Interviewer: What surface does this antibody cover on the tail assembly chaperone protein, a phage protein that helps build the tail? Here are the sequences we begin with.
Target: MTKNLTLPSGKTATIRDGKGKDLLQAQIKAKNSEEIPYALIAELCEIEGQNLVYEDILEMDLSDVIALQAEISGKFPQSLTAKA
Starting antibody, heavy then light: VH: QVQLQQSDAELVKPGASVKISCKASGYTFTGNAMHWAKQKPEQGLEWIGYIKTKYGSAKYNEKFKGKATLTADKSSSTAYMQLNSLTSEDSAVYFCKRGYHGHWGQGTTLTVSS VL: DIQMTQSPASLSVSVGETVTITCRASENIGNQVAWYQQKQGKSPQLLVYAAKNLADGVPSRFSGSGSGTQYSLKINSLQSEDFGSYYCQHLYTEPPTFGGGTRLEIK

A model of the two together, with the target as the first chain:
């Protein structure tokens, strides 16, 4: 299942439901545990229909990143976002 | 200035195929997927699908799987839609559009007539 | 698929009147609604995105509202250039379906 969200910048994000393999990929790609939530965003989200890599998120508007984090956190408990 | 320039109107016979082009300018072509929509005269709009212009993969409305094939050429900033096995039900104006609600092309009228 | 039921299908009104067009979604679409204007023989043009945000260059007489399953486009003080067709579209899930359209004609 995918769902679209309009970000504060006006861009459309497409967010899919994740599986355990998405968390594993985020953990593999993140340089440290603090980056896992951003790597997970990149696994689960597309911006304007295009895939993300987690480094792309470093260049995104802060308000957009916060909105994506909130949406993904709403799918999982806060303590699991860095691992999920 | 964003522009999406579509190819000219087509008149074709049933059973044929057609390839409609959509040339983009004024923005980074690979920054947005290119969407396609169908509009029959005096009727509503239908979403056909989109092509991820950066990666070349496409997503389709189930109603158009097998009918439409979406491709993109990054070197020319051009998206394409091929429509196969044409019937009179395919007669419509077809639009490309930038992303989910961005700029629209001017439309390409397809007439399928014997 | 999410159905978008747009009403009215057509409307005859005079310049200066206020018009409201509605779309009802078959399920909650989280404000992920766009509104388009299409003049005869032209392509659609975005008016409103995310239910209430005006696109760049759209006059302030246009406004969007709603939440959940019920959404509206309002045109205050209708101008002669506002006649044409209007469409809603949900952008919540795939396929992002359109409403059936509203033809706005001069009385």
């Amino acid at each position: 299942m995918t769902k679209n969200l309009t970000l504060p910048s006006g861009k459309t994000a497409t967010i899919r439901d994740g599986k355990g393999k998405d968390l594993l990929q985020a953990q593999i790609k993140a340089k440290n545990s603090e980056e896992i939530p951003y790597a997970l965003i990149a696994e689960l989200c597309e911006i304007e229909g295009q895939n993300l890599v987690y480094e792309d998120i470093l260049e995104m508007d802060l308000s957009d990143v916060i909105a994506l984090q909130a949406e993904i956190s709403g799918k999982f408990p806060q303590s699991l976002t860095a691992k999920a | 200035q964003v522009q999406l320039q579509q190819s000219d109107a087509e008149l074709v016979k049933p059973g044929a195929s057609v390839k409609i082009s959509c040339k983009a300018s004024g923005y980074t072509f690979t920054g947005n997927a290119m969407h396609w929509a169908k509009q029959k005269p005096e009727q509503g709009l239908e979403w056909i699908g989109y092509i991820k212009t950066k990666y070349g993969s496409a997503k389709y409305n189930e109603k158009f799987k097998g009918k439409a094939t979406l491709t993109a050429d990054k070197s020319s900033s051009t998206a394409y839609m091929q429509l196969n096995s044409l019937t009179s039900e395919d007669s419509a104006v077809y639009f490309c559009k930038r992303g989910y609600h961005g700029h629209w092309g001017q439309g390409t009228t397809l007439t399928v007539s014997s | 698929d999410i159905q978008m039921t747009q009403s009215p299908a057509s409307l005859s009104v005079s310049v200066g009147e206020t018009v409201t067009i509605t779309c009802r979604a078959s399920e909650n679409i989280g404000n992920q609604v766009a509104w388009y204007q299409q003049k005869q023989g032209k392509s659609p043009q975005l008016l409103v995105y995310a239910a209430k945000n005006l696109a760049d260059g759209v006059p302030s007489r246009f406004s969007g509202s709603g939440s959940g399953t019920q959404y509206s486009l309002k045109i205050n003080s209708l101008q002669s250039e506002d006649f044409g067709s209007y469409y809603c579209q949900h952008l919540y899930t795939e396929p992002p379906t359109f409403g059936g359209g509203t033809r706005l004609e001069i009385k």

Designer: It covers a polar surface made of strands and a loop. Light-chain residues sit over target T2 to T6, while the heavy chain reaches T12 and T14 and covers E46 to N51. Charge matters here: target E46 and E48 are acidic, K3 and K11 basic. Heavy K52 already forms a salt bridge with E46. Numbering runs sequentially along each chain. The structures and the effects I describe all come from computation, not measurement, and real binding may differ.

Interviewer: Take the first mutant, heavy Y50->R/heavy Y100->W/light Q32->L. What do the old residues do?

Designer: Heavy Y50, in CDR-H2, lies only loosely near target E46 and G49. Heavy Y100, in CDR-H3, packs against N4 and T12 and hydrogen-bonds to T14. Light Q32, in CDR-L1, packs against N4 and L5 and hydrogen-bonds to T6, side chain and backbone. The mutant is predicted to bind more weakly, so the starting antibody stays the template. The model finds no reliable placement for the new side chains. Leucine cannot replace glutamine's hydrogen bonds, which may contribute, but the three replacements are not separated.

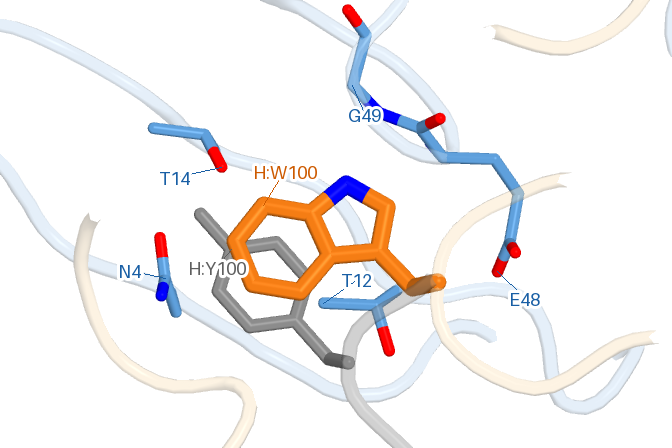
Heavy Y100->W, with the old side chain in gray, the new one in orange and target residues N4, T12, T14, E48 and G49 in blue. Throughout, dashed lines are the polar contacts of just the one model drawn; the text follows the consensus of the predictions, so the two can differ.

Interviewer: Next is heavy S57->K, a single replacement in CDR-H2. Does S57 touch the target?

Designer: Not steadily. Even so, the lysine mutant scores below the template, which is kept. Its predicted position is too uncertain to read contacts from, and nothing S57 does at the interface explains the loss.

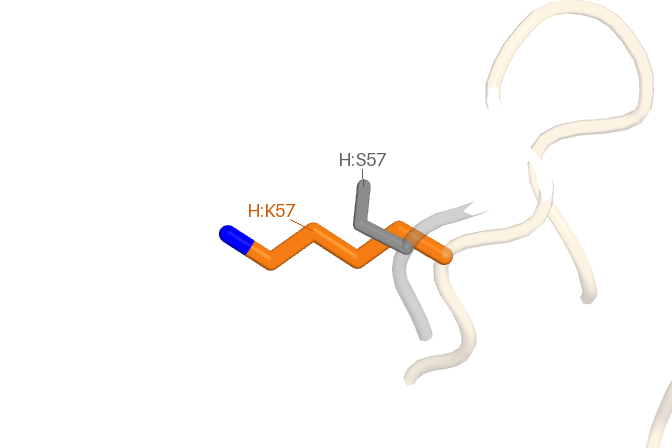
Heavy S57->K, where no target residue is close enough to be drawn.

Interviewer: Now light Q32->E, alone. What is at stake?

Designer: The same packing on target N4 and L5, and the same two hydrogen bonds to T6. This mutant is predicted to bind more tightly and becomes the template. Glutamate keeps both bonds and also packs against T6. Elsewhere, heavy Y100 gains a backbone hydrogen bond to E48 but loses its bond to T14. Since the local contacts barely change, the added negative charge is a plausible but unproven reason for the gain.

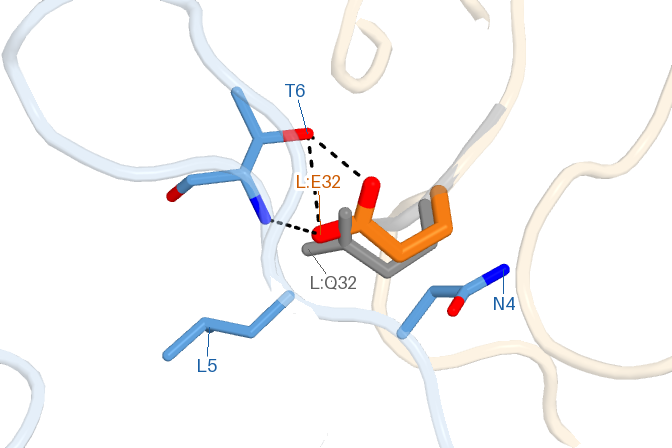
Light Q32->E beside target residues N4, L5 and T6.

Interviewer: From that template comes heavy A33->P/light E32->W/light L91->Y. What do those three positions contribute?

Designer: Heavy A33, in CDR-H1, pairs backbone to backbone with target E48 and packs on G49. Light E32 holds T6 as before, and light L91, in CDR-L3, uses its backbone to hydrogen-bond to N4. The mutant is expected to hurt binding badly, and the template stands. No dependable pose emerges. Proline restricts backbone hydrogen bonding and tryptophan gives up glutamate's charge, so either could contribute; the test cannot say which matters most.

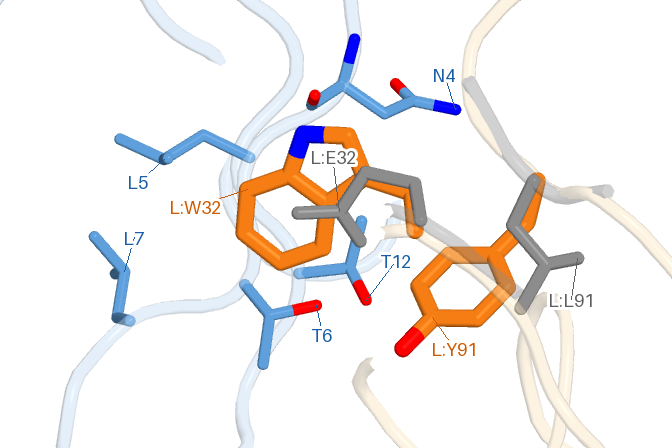
Light E32->W and L91->Y laid onto the earlier design's pose, with target residues N4, L5, T6, L7 and T12.

Interviewer: What about heavy K54->L, again in CDR-H2?

Designer: K54 makes only loose contact with target Q50. The mutant scores level with the template, so it is not carried forward. Leucine sits loosely near Q50 and N51. Around it, heavy T53 gains a backbone hydrogen bond to Q50, while K52 loses its packing on G49 and Y55 its bond to the N51 backbone. A side chain this lightly engaged probably has little to lose.

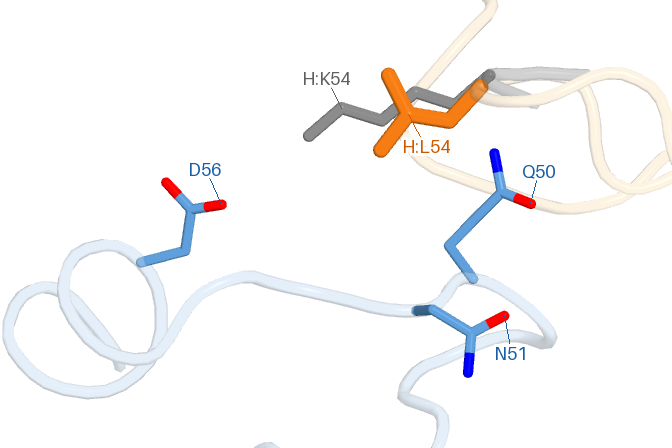
Heavy K54->L near target residues Q50, N51 and D56.

Interviewer: Then heavy Y100->Q/light E32->W/light T93->H. What do these residues hold in the template?

Designer: Heavy Y100 packs on target N4 and T12 and makes a backbone hydrogen bond to E48. Light E32 keeps its T6 bonds, and light T93, in CDR-L3, hydrogen-bonds to the backbone of T2. This mutant is predicted to bind far more weakly, leaving the template unchanged. The new side chains have no trustworthy position. Glutamine lacks tyrosine's aromatic ring and tryptophan lacks glutamate's charge, but the blame cannot be divided among the three.

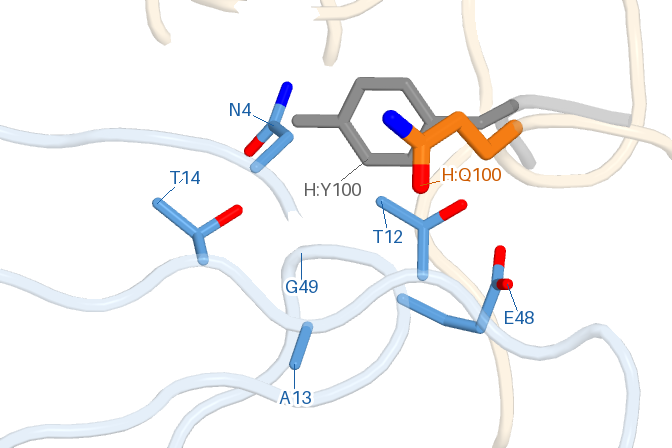
Heavy Y100->Q laid onto the earlier design's pose, with target residues N4, T12, A13, T14, E48 and G49.

Interviewer: And heavy G31->Y/heavy K52->F/light E32->I?

Designer: Heavy G31, in CDR-H1, is loosely near target E48 and Q50. Heavy K52 does more: a salt bridge with E46, a hydrogen bond to N51 and packing on G49. Light E32 still bonds to T6. The combination is predicted to impair binding severely, and we keep the template. The model settles on no clear arrangement. Phenylalanine cannot form K52's salt bridge, nor isoleucine E32's hydrogen bonds, so losing polar partners is a reasonable explanation for the group as a whole.

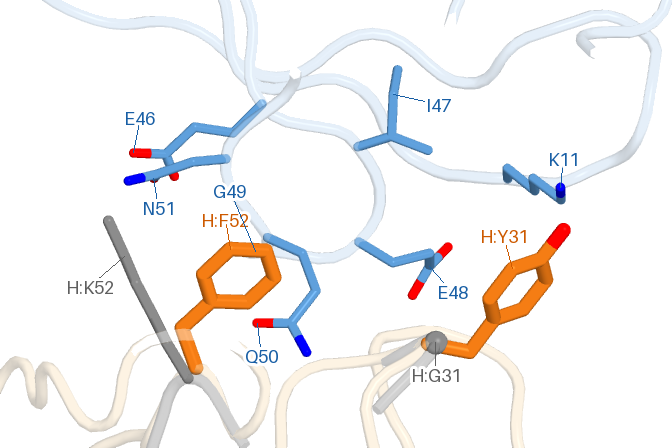
Heavy K52->F and G31->Y laid onto the earlier design's pose, with target residues K11, E46, I47, E48, G49, Q50 and N51.

Interviewer: Light E32->R changes that CDR-L1 position by itself. How does it fare?

Designer: The template's E32 packs on target N4, L5 and T6 and hydrogen-bonds twice to T6. With arginine there, the mutant scores far below the template, which remains in place. Its contacts cannot be read with confidence. Arginine is polar too, so polarity alone is not enough; its greater length and reversed charge are the likely problems.

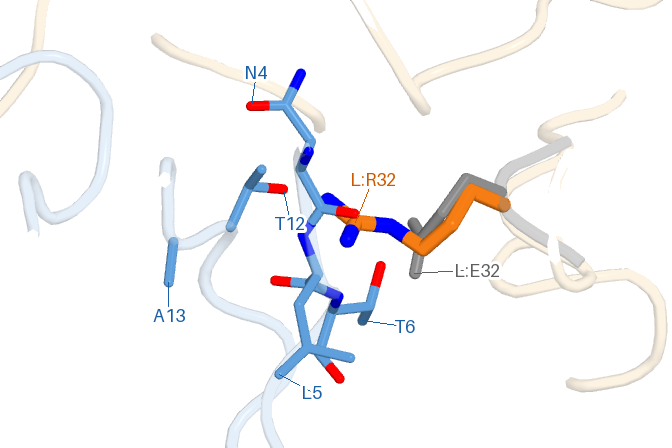
Light E32->R laid onto the earlier design's pose, with target residues N4, L5, T6, T12 and A13.

Interviewer: Back to CDR-H1, with heavy N32->Y. What does the asparagine do?

Designer: It packs on target E48 and hydrogen-bonds to it. The tyrosine mutant is predicted to improve binding and becomes the new template. Y32 still packs on E48 but without that hydrogen bond, while heavy Y100 regains its bond to T14. The larger aromatic side chain probably makes up for the lost bond by covering more of the surface.

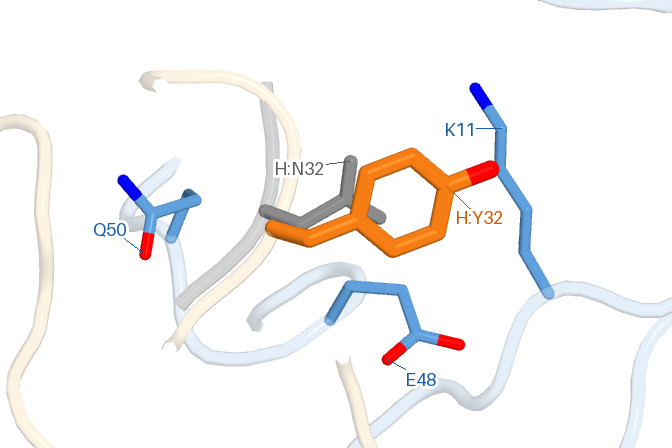
Heavy N32->Y beside target residues K11, E48 and Q50.

Interviewer: On this template, consider heavy T30->Q/heavy A33->R/light E32->Y. What might be disturbed?

Designer: Heavy T30 makes a backbone hydrogen bond to target Q50, A33 pairs backbone to backbone with E48, and light E32 bonds to T6. Binding is predicted to become much weaker, so the mutant is set aside. No confident placement is available for any of the three. Arginine is far bulkier than alanine, and tyrosine lacks glutamate's charge. Both are possible causes, neither isolated.

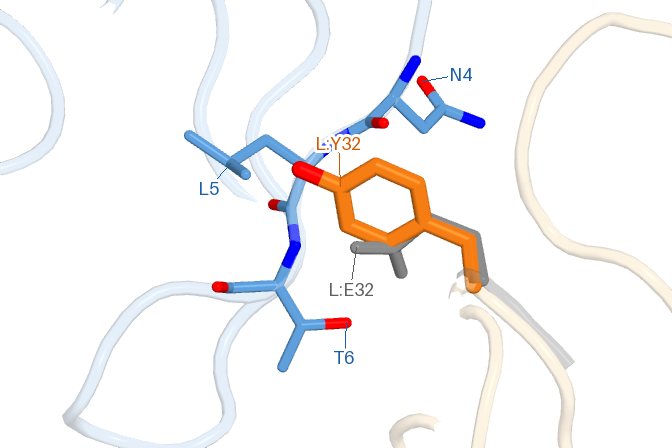
Light E32->Y laid onto the earlier design's pose, with target residues N4, L5 and T6.

Interviewer: Light T93->V is a small change in CDR-L3. Does it register?

Designer: T93 lies loosely near target T2, K3 and N4. The mutant is predicted to bind about as well as the template, which is retained. Valine packs on K3, but that extra contact brings no clear gain. The two side chains are similar in size, which probably explains the small effect.

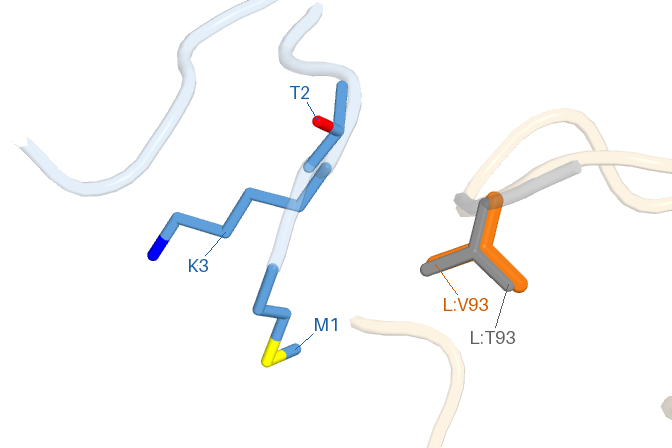
Light T93->V near target residues M1, T2 and K3.

Interviewer: Heavy Y100->A strips back the CDR-H3 tyrosine. What does Y100 hold at this stage?

Designer: It packs on target N4, T12 and E48, hydrogen-bonds to T14, and makes a backbone hydrogen bond to E48. The alanine mutant is expected to hurt binding, and the template survives. A100 keeps the backbone bond and the packing on T12, but loses the T14 bond and the packing on N4 and E48. Losing the large aromatic side chain is the likely reason.

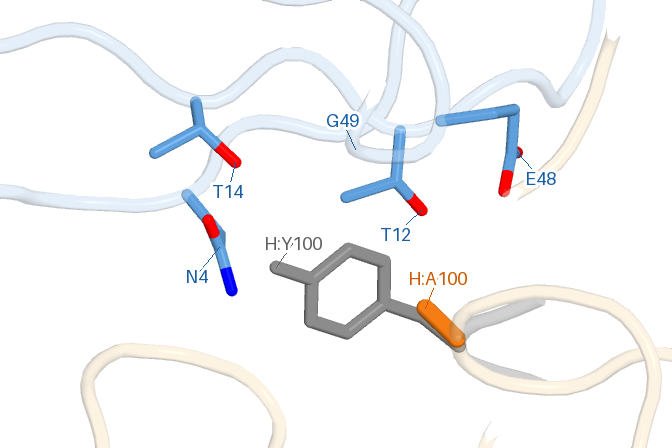
Heavy Y100->A beside target residues N4, T12, T14, E48 and G49.

Interviewer: Now heavy G31->E/heavy Y55->K/light G30->D. Where do these sit?

Designer: Heavy G31 is loosely near target I47, E48 and Q50. Heavy Y55, in CDR-H2, packs on Q50 and N51 and hydrogen-bonds to the N51 backbone. Light G30, in CDR-L1, has no steady contact. Together the replacements are predicted to bind more tightly, and this mutant becomes the template. E31 packs on K11 and forms a salt bridge with it; K55 is left only loosely near N51, and D30 still touches nothing steadily. The pairing of opposite charges at K11 is the likeliest source of the gain, though no mutant tests it alone.

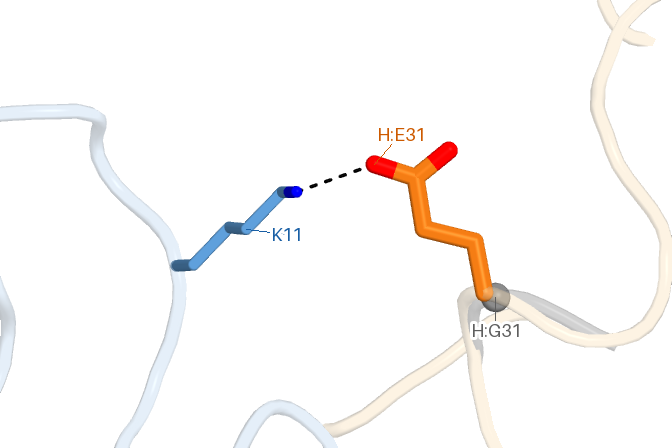
Heavy G31->E beside target residue K11.

Interviewer: Heavy T30->H comes next, now as a single replacement. What changes?

Designer: T30's contact is a backbone hydrogen bond to target Q50. The histidine mutant scores about the same as the template, so the template stays. H30 makes the same bond. Because the backbone makes it, the side chain probably matters less here.

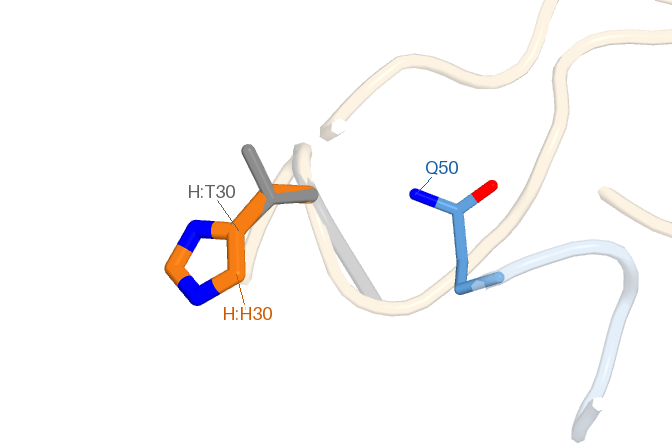
Heavy T30->H beside target residue Q50.

Interviewer: And heavy Y100->R?

Designer: Y100 packs on target N4 and T12, hydrogen-bonds to T14 and makes its backbone bond to E48. Arginine is predicted to impair binding severely, and the template is kept. R100 retains the packing and the backbone bond but loses the T14 bond, and heavy Y50 no longer packs on G49. Those losses look too small to explain the whole drop; the added positive charge may be poorly tolerated here.

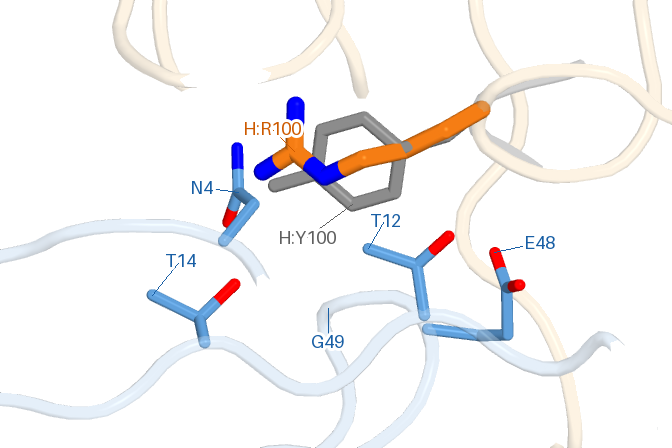
Heavy Y100->R beside target residues N4, T12, T14, E48 and G49.

Interviewer: Which design stands as the overall best?

Designer: The mutant with heavy G31->E/Y55->K/light G30->D, built on light Q32->E and heavy N32->Y. It is predicted to bind far more tightly than the starting antibody.
Best design, heavy then light: VH: QVQLQQSDAELVKPGASVKISCKASGYTFTEYAMHWAKQKPEQGLEWIGYIKTKKGSAKYNEKFKGKATLTADKSSSTAYMQLNSLTSEDSAVYFCKRGYHGHWGQGTTLTVSS VL: DIQMTQSPASLSVSVGETVTITCRASENIDNEVAWYQQKQGKSPQLLVYAAKNLADGVPSRFSGSGSGTQYSLKINSLQSEDFGSYYCQHLYTEPPTFGGGTRLEIK

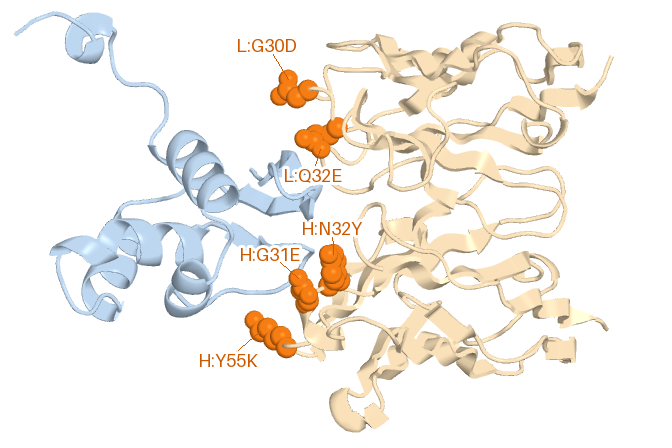
The whole complex, with the target in pale blue, the antibody in pale orange and the side chains that differ from the start as orange spheres.

Interviewer: So what does this target want from a binder?

Designer: The predictions favor matching its charges and keeping its polar contacts. At light 32, they favor glutamate, which bonds to target T6; arginine alone is strongly disfavored, and the greasy or aromatic replacements there fail only in combinations. At heavy 100, keep tyrosine: alanine and arginine each hurt on their own. At heavy 32, tyrosine packing on E48 is preferred over asparagine.

Heavy K52 suits acidic E46, and a glutamate at heavy 31 suits basic K11, although neither is tested in isolation. Keep heavy A33 small, since its backbone pairs with E48; proline and arginine appear only in losing combinations. Heavy 30 and 54 and light 93 each accept a single replacement with little predicted change, so they offer room to vary. Distance from the target is no guarantee of freedom, though: lysine at heavy 57 is expected to hurt, for reasons the contacts don't show.